Mutating a nanobody against a Nocardioides flavodoxin-like protein

The target was a flavodoxin-like domain-containing protein from Nocardioides: MSRAAPSALVVYESLFDNTAQVARAIVRGLHRAGFEAHSVPVTSIASTGPVDVDLLLLGAPTHAFSLSRPSSRADAVRHGAAPERAGTGAREWIRTIGPERFGTSRVAVFDTRAARVHRLPIAAGVTAARLLRRRGFHLLRNPVAFLVEGTRGPLVEGEEDRAERWGRMIGAACLDELDHAA

The starting binder was a nanobody (VHH): QVQLVESGGGLVQAGGSLRLSCAVSGRISSNRPMGWFRQAPGKEREFVATIVWSIGLTLYADSVKGRFTISRDTAKNMVFLQMNSLKIEDTALYYCAVAKEGSDVSIDSSDDYDYWGQGTQVTVSS

Backbone model:
């Protein structure tokens, strides 16, 4: 029996399309690393049982140095974000996952943040990583940030290419761990 | 060549149920997303549900979560949409679709699907 291609799922929260754009680029990089990979907004996921992927990536925009909350998503809607993207976020979604949903998956996180504050130590990715570790997940690498011009974008020049390269790298890291675990 | 034929549409009372079927001719791998989209008169085509059977992933538009269930029978080469608790707002032409092969497919966007059926009409009456 031949082995199926390794699989990845990029789950993202995106109010102004910047994080979604990064997620799509990451998927391109994962495909170049040999993965069957898909990106999905967190608002579209329904629980129907275990989701069996080798690699789970979580991406979210930074809101006041952390993951979004209902109030910050409501504010985004007041400033033009689509209401259907604001019903839930990465913080809420992390609470719904654990060994029964993604228990065998390796994980990694990324965030989007404004270029002017990119070096601050507290961001959505750091918060997501902490929450995922509390849920028992092992992160492959430290969180990575991708830069946005202002609140609504666009992505800083070069960040889409960097996201694709990161996707390829994180896929390779996952494959290395899968080989050593076998 | 892949062709898709939807069936199961019709007239139903609000609160009722319908089951849509999509017969797939040709061969597609179980890792290609397949989905249902709908278009009401005067509106753009919108995402309803998608399944990636190979990994057990199902996705739903927020407006149909808890009421609709997508499933796939790869042995019979069919995709289904079970629609319960139907509302007048669900009235639309429902399309079955197969996502593009490729590295940057957004499985909840109609722009990333390359095979489409002709559609089956669902009309929900009060």
């Amino acid at each position: 029996m031949s082995r199926a291609a390794p699989s990845a799922l990029v789950v993202y929260e995106s109010l102004f399309d910047n994080t979604a754009q990064v997620a799509r680029a990451i998927v391109r990089g994962l495909h170049r690393a040999g993965f069957e990979a898909h990106s999905v907004p967190v608002t579209s996921i329904a629980s129907t049982g275990p989701v069996d992927v080798d690699l789970l990536l979580l991406g979210a925009p930074t809101h006041a140095f952390s993951l979004s909350r209902p109030s910050s998503r409501a504010d985004a809607v007041r400033h033009g974000a689509a209401p259907e993207r604001a019903g839930t976020g990465a913080r809420e979604w992390i609470r719904t996952i654990g060994p029964e949903r993604f228990g065998t998956s390796r994980v990694a996180v990324f965030d989007t943040r404004a270029a002017r504050v990119h070096r601050l130590p507290i961001a959505a990715g750091v918060t997501a990583a902490r929450l995922l570790r509390r849920r028992g997940f092992h992160l492959l690498r430290n969180p990575v940030a991708f830069l946005v011009e202002g609140t609504r974008g666009p992505l800083v020049e070069g960040e889409e290419d960097r996201a694709e390269r990161w996707g390829r790298m994180i896929g390779a890291a996952c494959l290395d761990e899968l080989d050593h675990a076998a | 060549q892949v062709q898709l034929v939807e069936s199961g549409g019709g007239l139903v009372q609000a609160g009722g149920s319908l089951r849509l079927s999509c017969a797939v001719s040709g061969r597609i791998s179980s890792n290609r997303p397949m989905g249902w989209f709908r278009q009401a008169p005067g509106k753009e085509r919108e995402f309803v549900a998608t399944i990636v059977w190979s990994i057990g992933l199902t996705l739903y538009a927020d407006s149909v979560k808890g009421r609709f269930t997508i499933s796939r029978d790869t042995a019979k080469n069919m995709v289904f949409l079970q629609m319960n608790s139907l509302k007048i707002e669900d009235t639309a032409l429902y399309y079955c679709a197969v996502a593009k092969e490729g590295s940057d497919v957004s499985i909840d966007s109609s722009d990333d699907y390359d095979y489409w059926g002709q559609g089956t009409q669902v009309t929900v009456s009060s």

The site spanned target strand residues L9 and E36 to P41, helical residues including R28, H31 and S44, and the loop from I45 to V53. The binder's CDR1 met target E36 and H38, CDR2 lay along the strands and loop, and CDR3 reached target R28, H31, V40 and P41.

All structures and binding outcomes here were computed, not measured. Numbering is sequential along each chain, and residues belong to the binder unless marked as the target's. Each candidate was made from the running best and compared with it.

The first candidate, V52Q/I107Q, had weaker predicted binding. V52 in CDR2 had rested against target H38, and I107 in CDR3 against target V40. Polar amides may have suited these contacts less well than hydrocarbon side chains, but no reliable pose emerged, and neither mutation could be blamed alone.

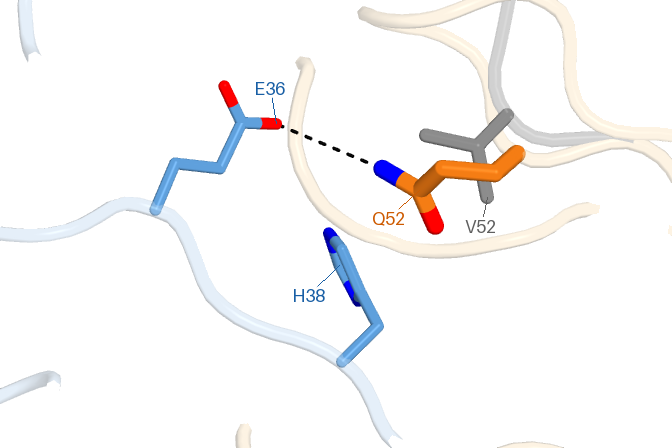
V52Q is shown with target E36 and H38, with the old side chain gray, the new one orange and target residues blue. Here and below, any dashes link polar atoms that lie close in one sampled model; the text goes by what most predictions agree on, which may be fewer bonds.

S54I was inferior by the score. The serine in CDR2 had formed a hydrogen bond with target E36, which an isoleucine side chain cannot do. That loss was a plausible cause, although the new pose was uncertain.

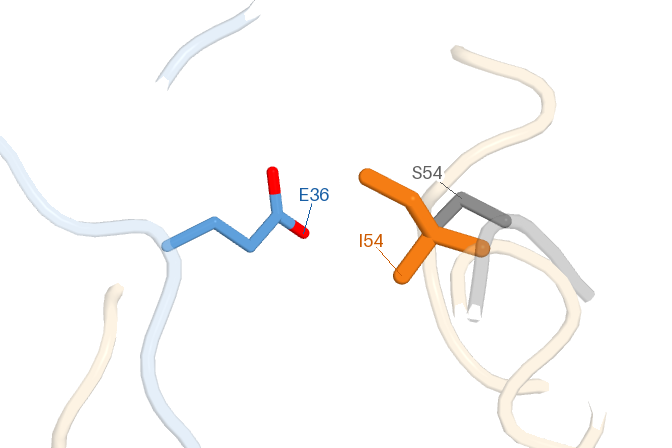
S54I is shown with target E36.

With L57W, predicted binding weakened. The CDR2 leucine had packed against target L9 and V51, both aliphatic. Tryptophan may have been too bulky for this patch, but the model could not place the candidate with confidence.

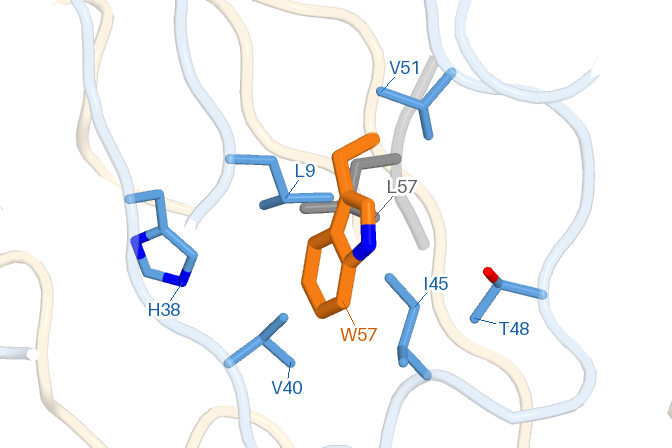
L57W is shown with target L9, H38, V40, I45, T48 and V51.

G102N, in CDR3, made predicted binding much stronger and became the running best. Like the glycine, the asparagine only grazed target H31. Elsewhere, L57 reached target I45, I107 reached target H38, and S106 bonded to the backbone of target S39, while I55 lost its backbone hydrogen bond to target D52 and S103 its packing on target H31. The benefit may have been indirect, since asparagine restricts a loop's conformations more than glycine does.

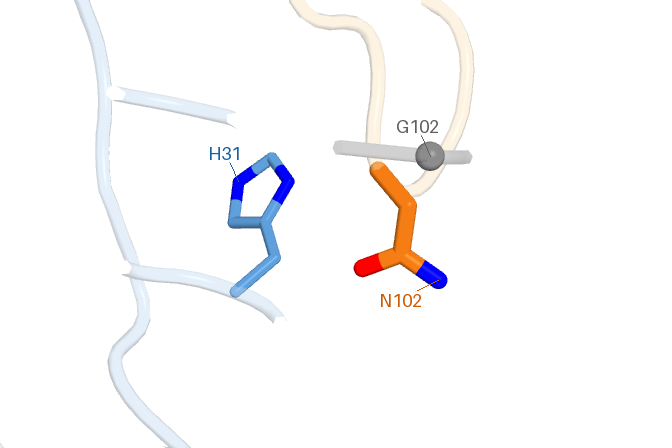
G102N is shown with target H31.

L59F/D104T was far inferior by the score. L59 in CDR2 had lain against target V40 and I45, while D104 in CDR3 had touched target R24, V27 and R28, forming a salt bridge with R28. The ring might have crowded the first patch, and threonine removed the charge at the second. No dependable pose was found, and the two effects were not separated.

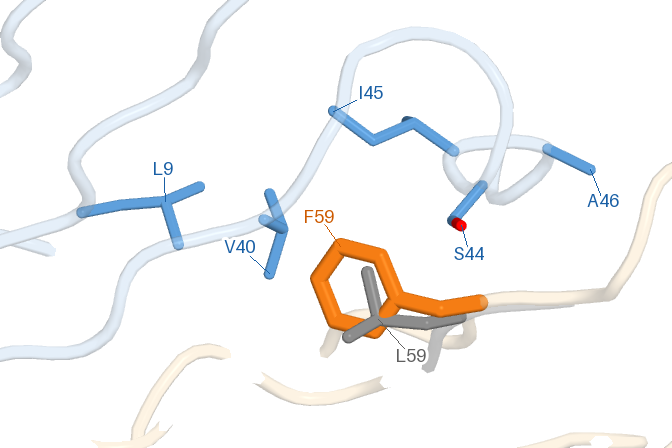
L59F is shown with target L9, V40, S44, I45 and A46.

The CDR3 pair I107L/D111E gave much stronger predicted binding and was carried forward. Leucine kept the isoleucine's packing on target H38 and V40 and its backbone hydrogen bond with target S39. Neither acid at 111 touched the target steadily. Among other shifts, I55 regained its backbone bond with target D52 and T58 formed one with target A46, while L57 left target I45. Better backbone pairing in CDR2 may have helped, but neither mutation could be credited alone.

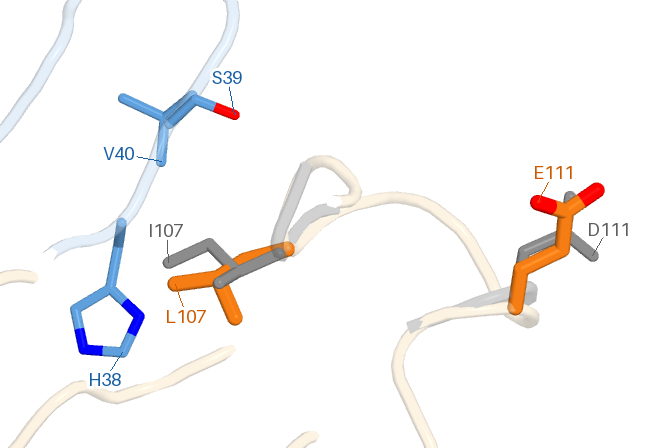
I107L and D111E are shown with target H38, S39 and V40.

Predicted binding became much weaker with P33N in CDR1. Proline had packed against target H38, which asparagine hardly reached. V52 picked up contact with that histidine, but the hydrogen bonds from I55 to target D52 and from S106 to target S39 disappeared. The rigid proline ring probably helped to seat the binder as well as providing a contact.

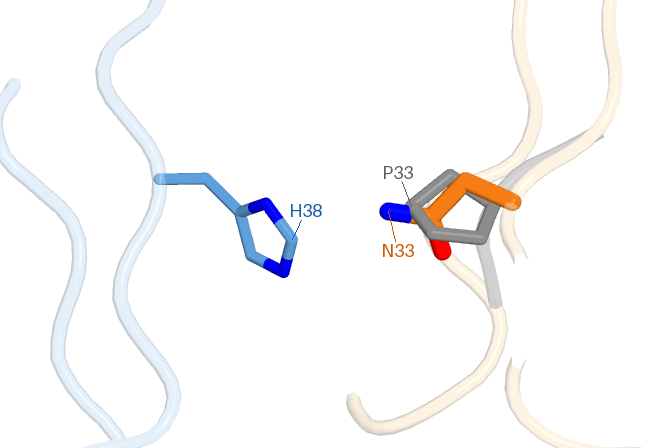
P33N is shown with target H38.

I55K/D108M also scored as far inferior. I55 in CDR2 had packed on target V53 beside its backbone bond with target D52. D108 in CDR3 had touched target P41, hydrogen-bonded to target S44 and formed a salt bridge with target R85. The pair put a charge at a nonpolar contact and removed one from an ionic contact. Either could have mattered, and the pose was unresolved.

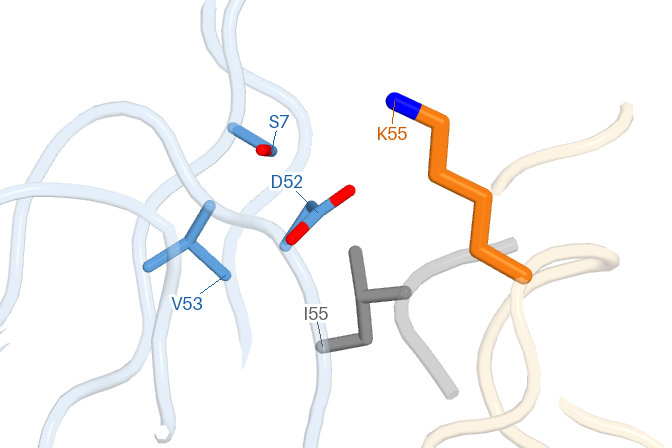
I55K is shown with target S7, D52 and V53.

I55F left predicted binding essentially unchanged, so isoleucine stayed. The ring kept contact with target V53 and spread across target S7, A8, L9, E36 and H38, but the backbone bond with target D52 was absent. The wider packing may simply have offset that loss.

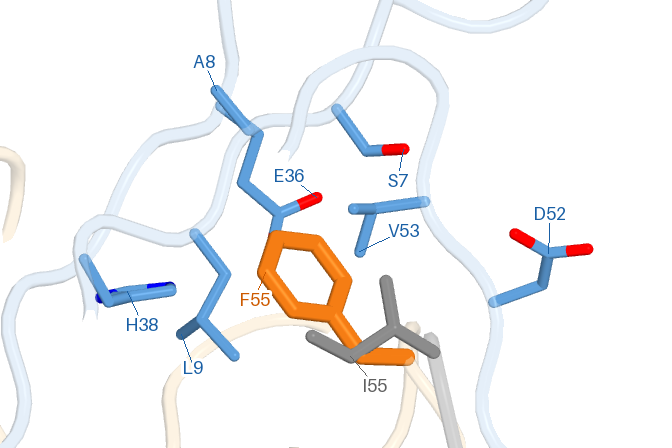
I55F is shown with target S7, A8, L9, E36, H38, D52 and V53.

G56R, in CDR2, was superior by the score and became the running best. Glycine had scarcely touched target P50 and V51, whereas arginine lay against target P50 and formed a salt bridge with target D52. Its long stem and positive tip seemed well matched to a proline near an acid. V52, L57 and S103 also gained contacts, although S106 lost hydrogen bonds to target Y12 and S39.

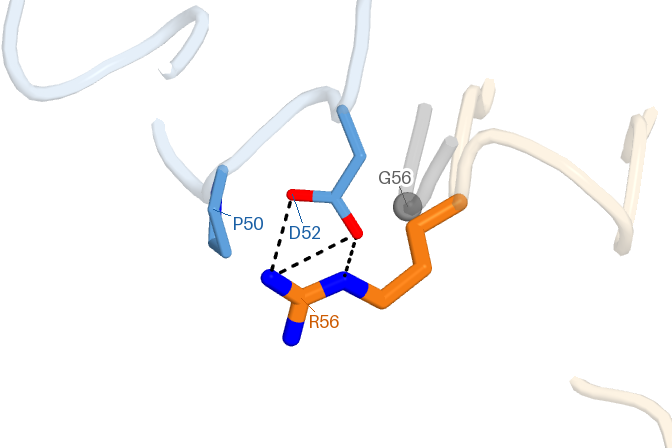
G56R is shown with target P50 and D52.

For I55V, predicted binding was much weaker. Valine still touched target V53 but lost both the packing and the backbone bond with target D52, and S103 came away from target H31. Phenylalanine had lost the same bond at no clear cost, so valine probably lacked the bulk to compensate.

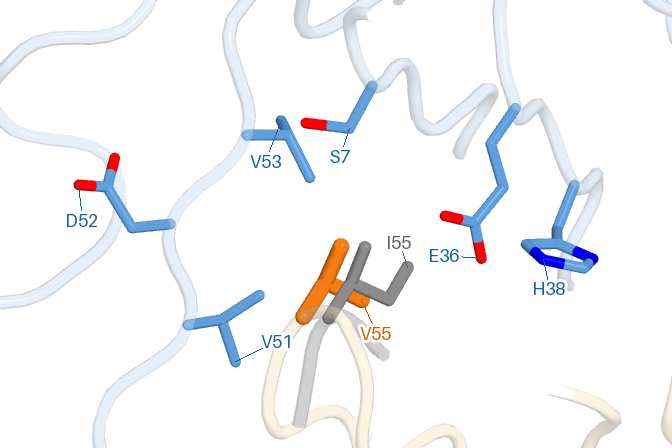
I55V is shown with target S7, E36, H38, V51, D52 and V53.

D108Y proved far inferior by the score. Tyrosine packed against target P41 but gave up the aspartate's salt bridge with target R85. In CDR2, R56 lost its packing on target P50, and L57 on target L9 and I45. The new ring contact was apparently a poor substitute for the charge pair.

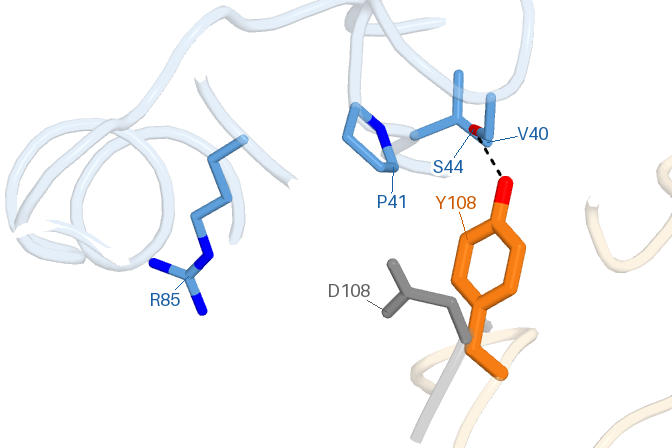
D108Y is shown with target V40, P41, S44 and R85.

L107E greatly weakened predicted binding. In this running best, the leucine only brushed target H38, S39 and V40. Glutamate instead lay against target R24, and L57 lost its contacts with target L9, I45 and V51. The acid may have favored a shifted pose that sacrificed the hydrophobic patch.

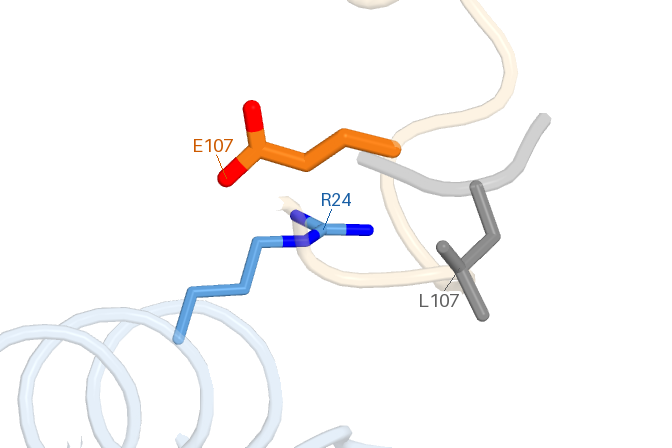
L107E is shown with target R24, with the old binder laid onto the new pose.

By the score, S103N in CDR3 was far inferior. Serine had packed on target H31 and hydrogen-bonded to it through its own backbone. Asparagine also packed there and made a hydrogen bond, though no longer from the backbone. So small a change in contacts did not readily explain the result.

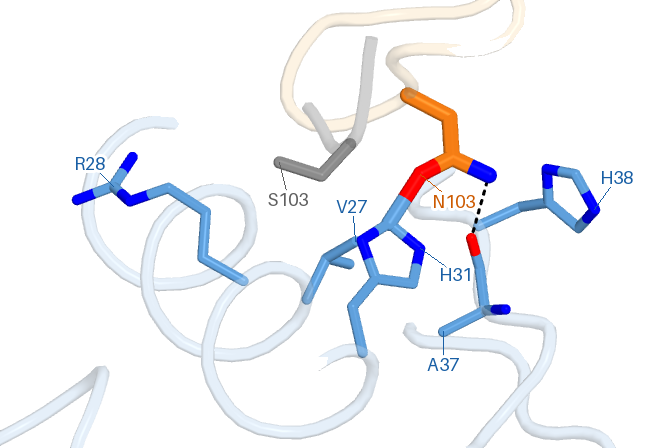
S103N is shown with target V27, R28, H31, A37 and H38.

L57V produced about the same predicted binding, and leucine was retained. Valine reached the same target residues, L9, I45 and V51, although L59 lost touch with target I45. Together with the tryptophan result, this suggested that the patch accepted a smaller aliphatic group more readily than a large ring.

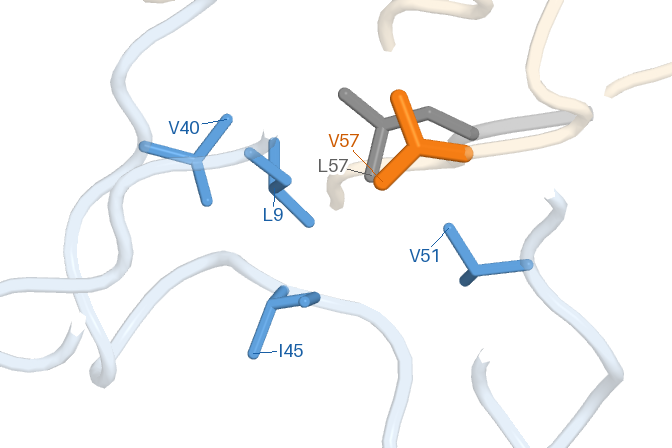
L57V is shown with target L9, V40, I45 and V51.

D108V led to weaker predicted binding. The salt bridge with target R85 vanished, valine found no lasting contact, and S103 lost its hold on target H31. As with tyrosine, losing the negative charge was the likely explanation.

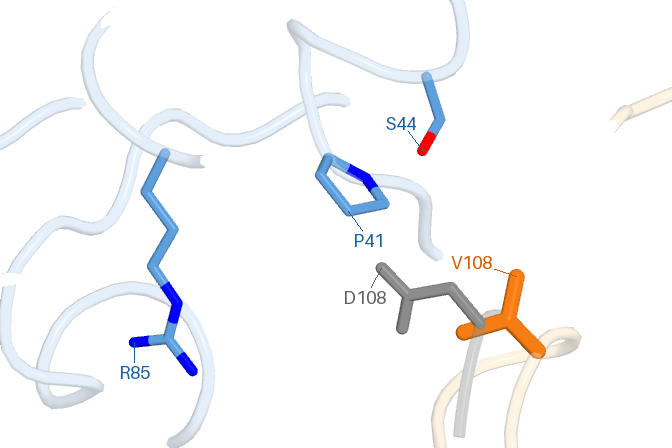
D108V is shown with target P41, S44 and R85.

Predicted binding was much weaker for S103Y. Tyrosine packed on target H31 but lacked the serine's backbone hydrogen bond. Asparagine had lost that bond too, suggesting that a small side chain let the backbone approach the histidine.

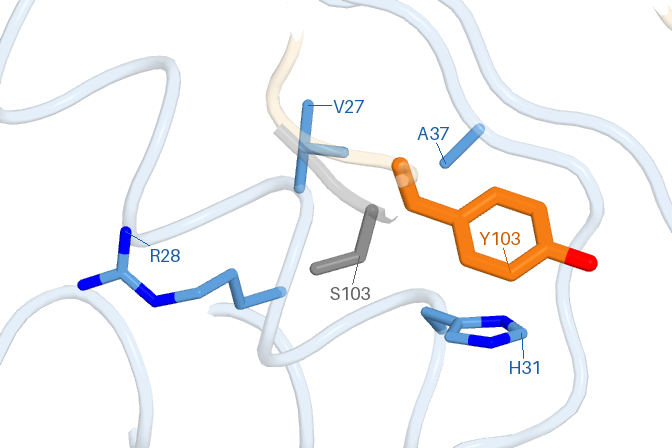
S103Y is shown with target V27, R28, H31 and A37.

The overall best design carried G56R/G102N/I107L/D111E. It had a confidently modelled interface and much stronger predicted binding than the start.

Its sequence was: QVQLVESGGGLVQAGGSLRLSCAVSGRISSNRPMGWFRQAPGKEREFVATIVWSIRLTLYADSVKGRFTISRDTAKNMVFLQMNSLKIEDTALYYCAVAKENSDVSLDSSEDYDYWGQGTQVTVSS

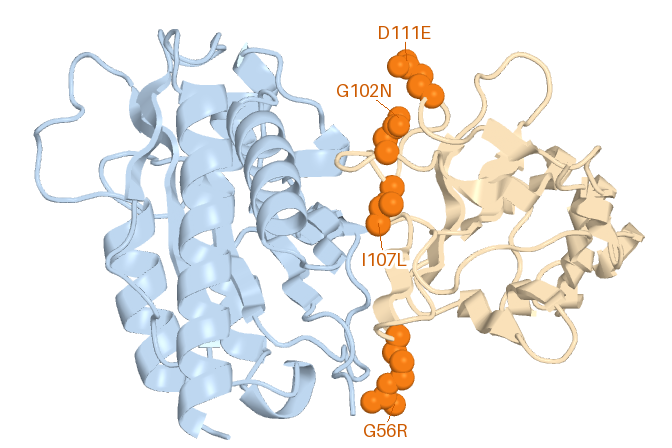
The whole final complex is shown with the target pale blue, the binder pale orange and the side chains that differ from the start as orange spheres.

Against this target, the predictions favored a largely hydrophobic CDR2 held by backbone hydrogen bonds from I55, T58 and framework Y60 to target D52, A46 and S44. They favored isoleucine or phenylalanine over valine at 55, and leucine or valine over tryptophan at 57, facing target L9, I45 and V51. Proline at 33 suited target H38, and serine at 54 suited target E36. V52 and L59 added nonpolar packing, though neither was mutated alone.

Around this core, the predictions favored complementary charges: arginine at 56 for target D52, and aspartate at 108 for target R85. D104 likewise paired with target R28, but was never changed in isolation. In CDR3, they preferred asparagine to glycine at 102, a small serine at 103 beside target H31, and an aliphatic residue at 107. The mutations to avoid, by these predictions, were those that enlarged 103, put an acid at 107, or traded a salt bridge or side-chain hydrogen bond for a nonpolar group.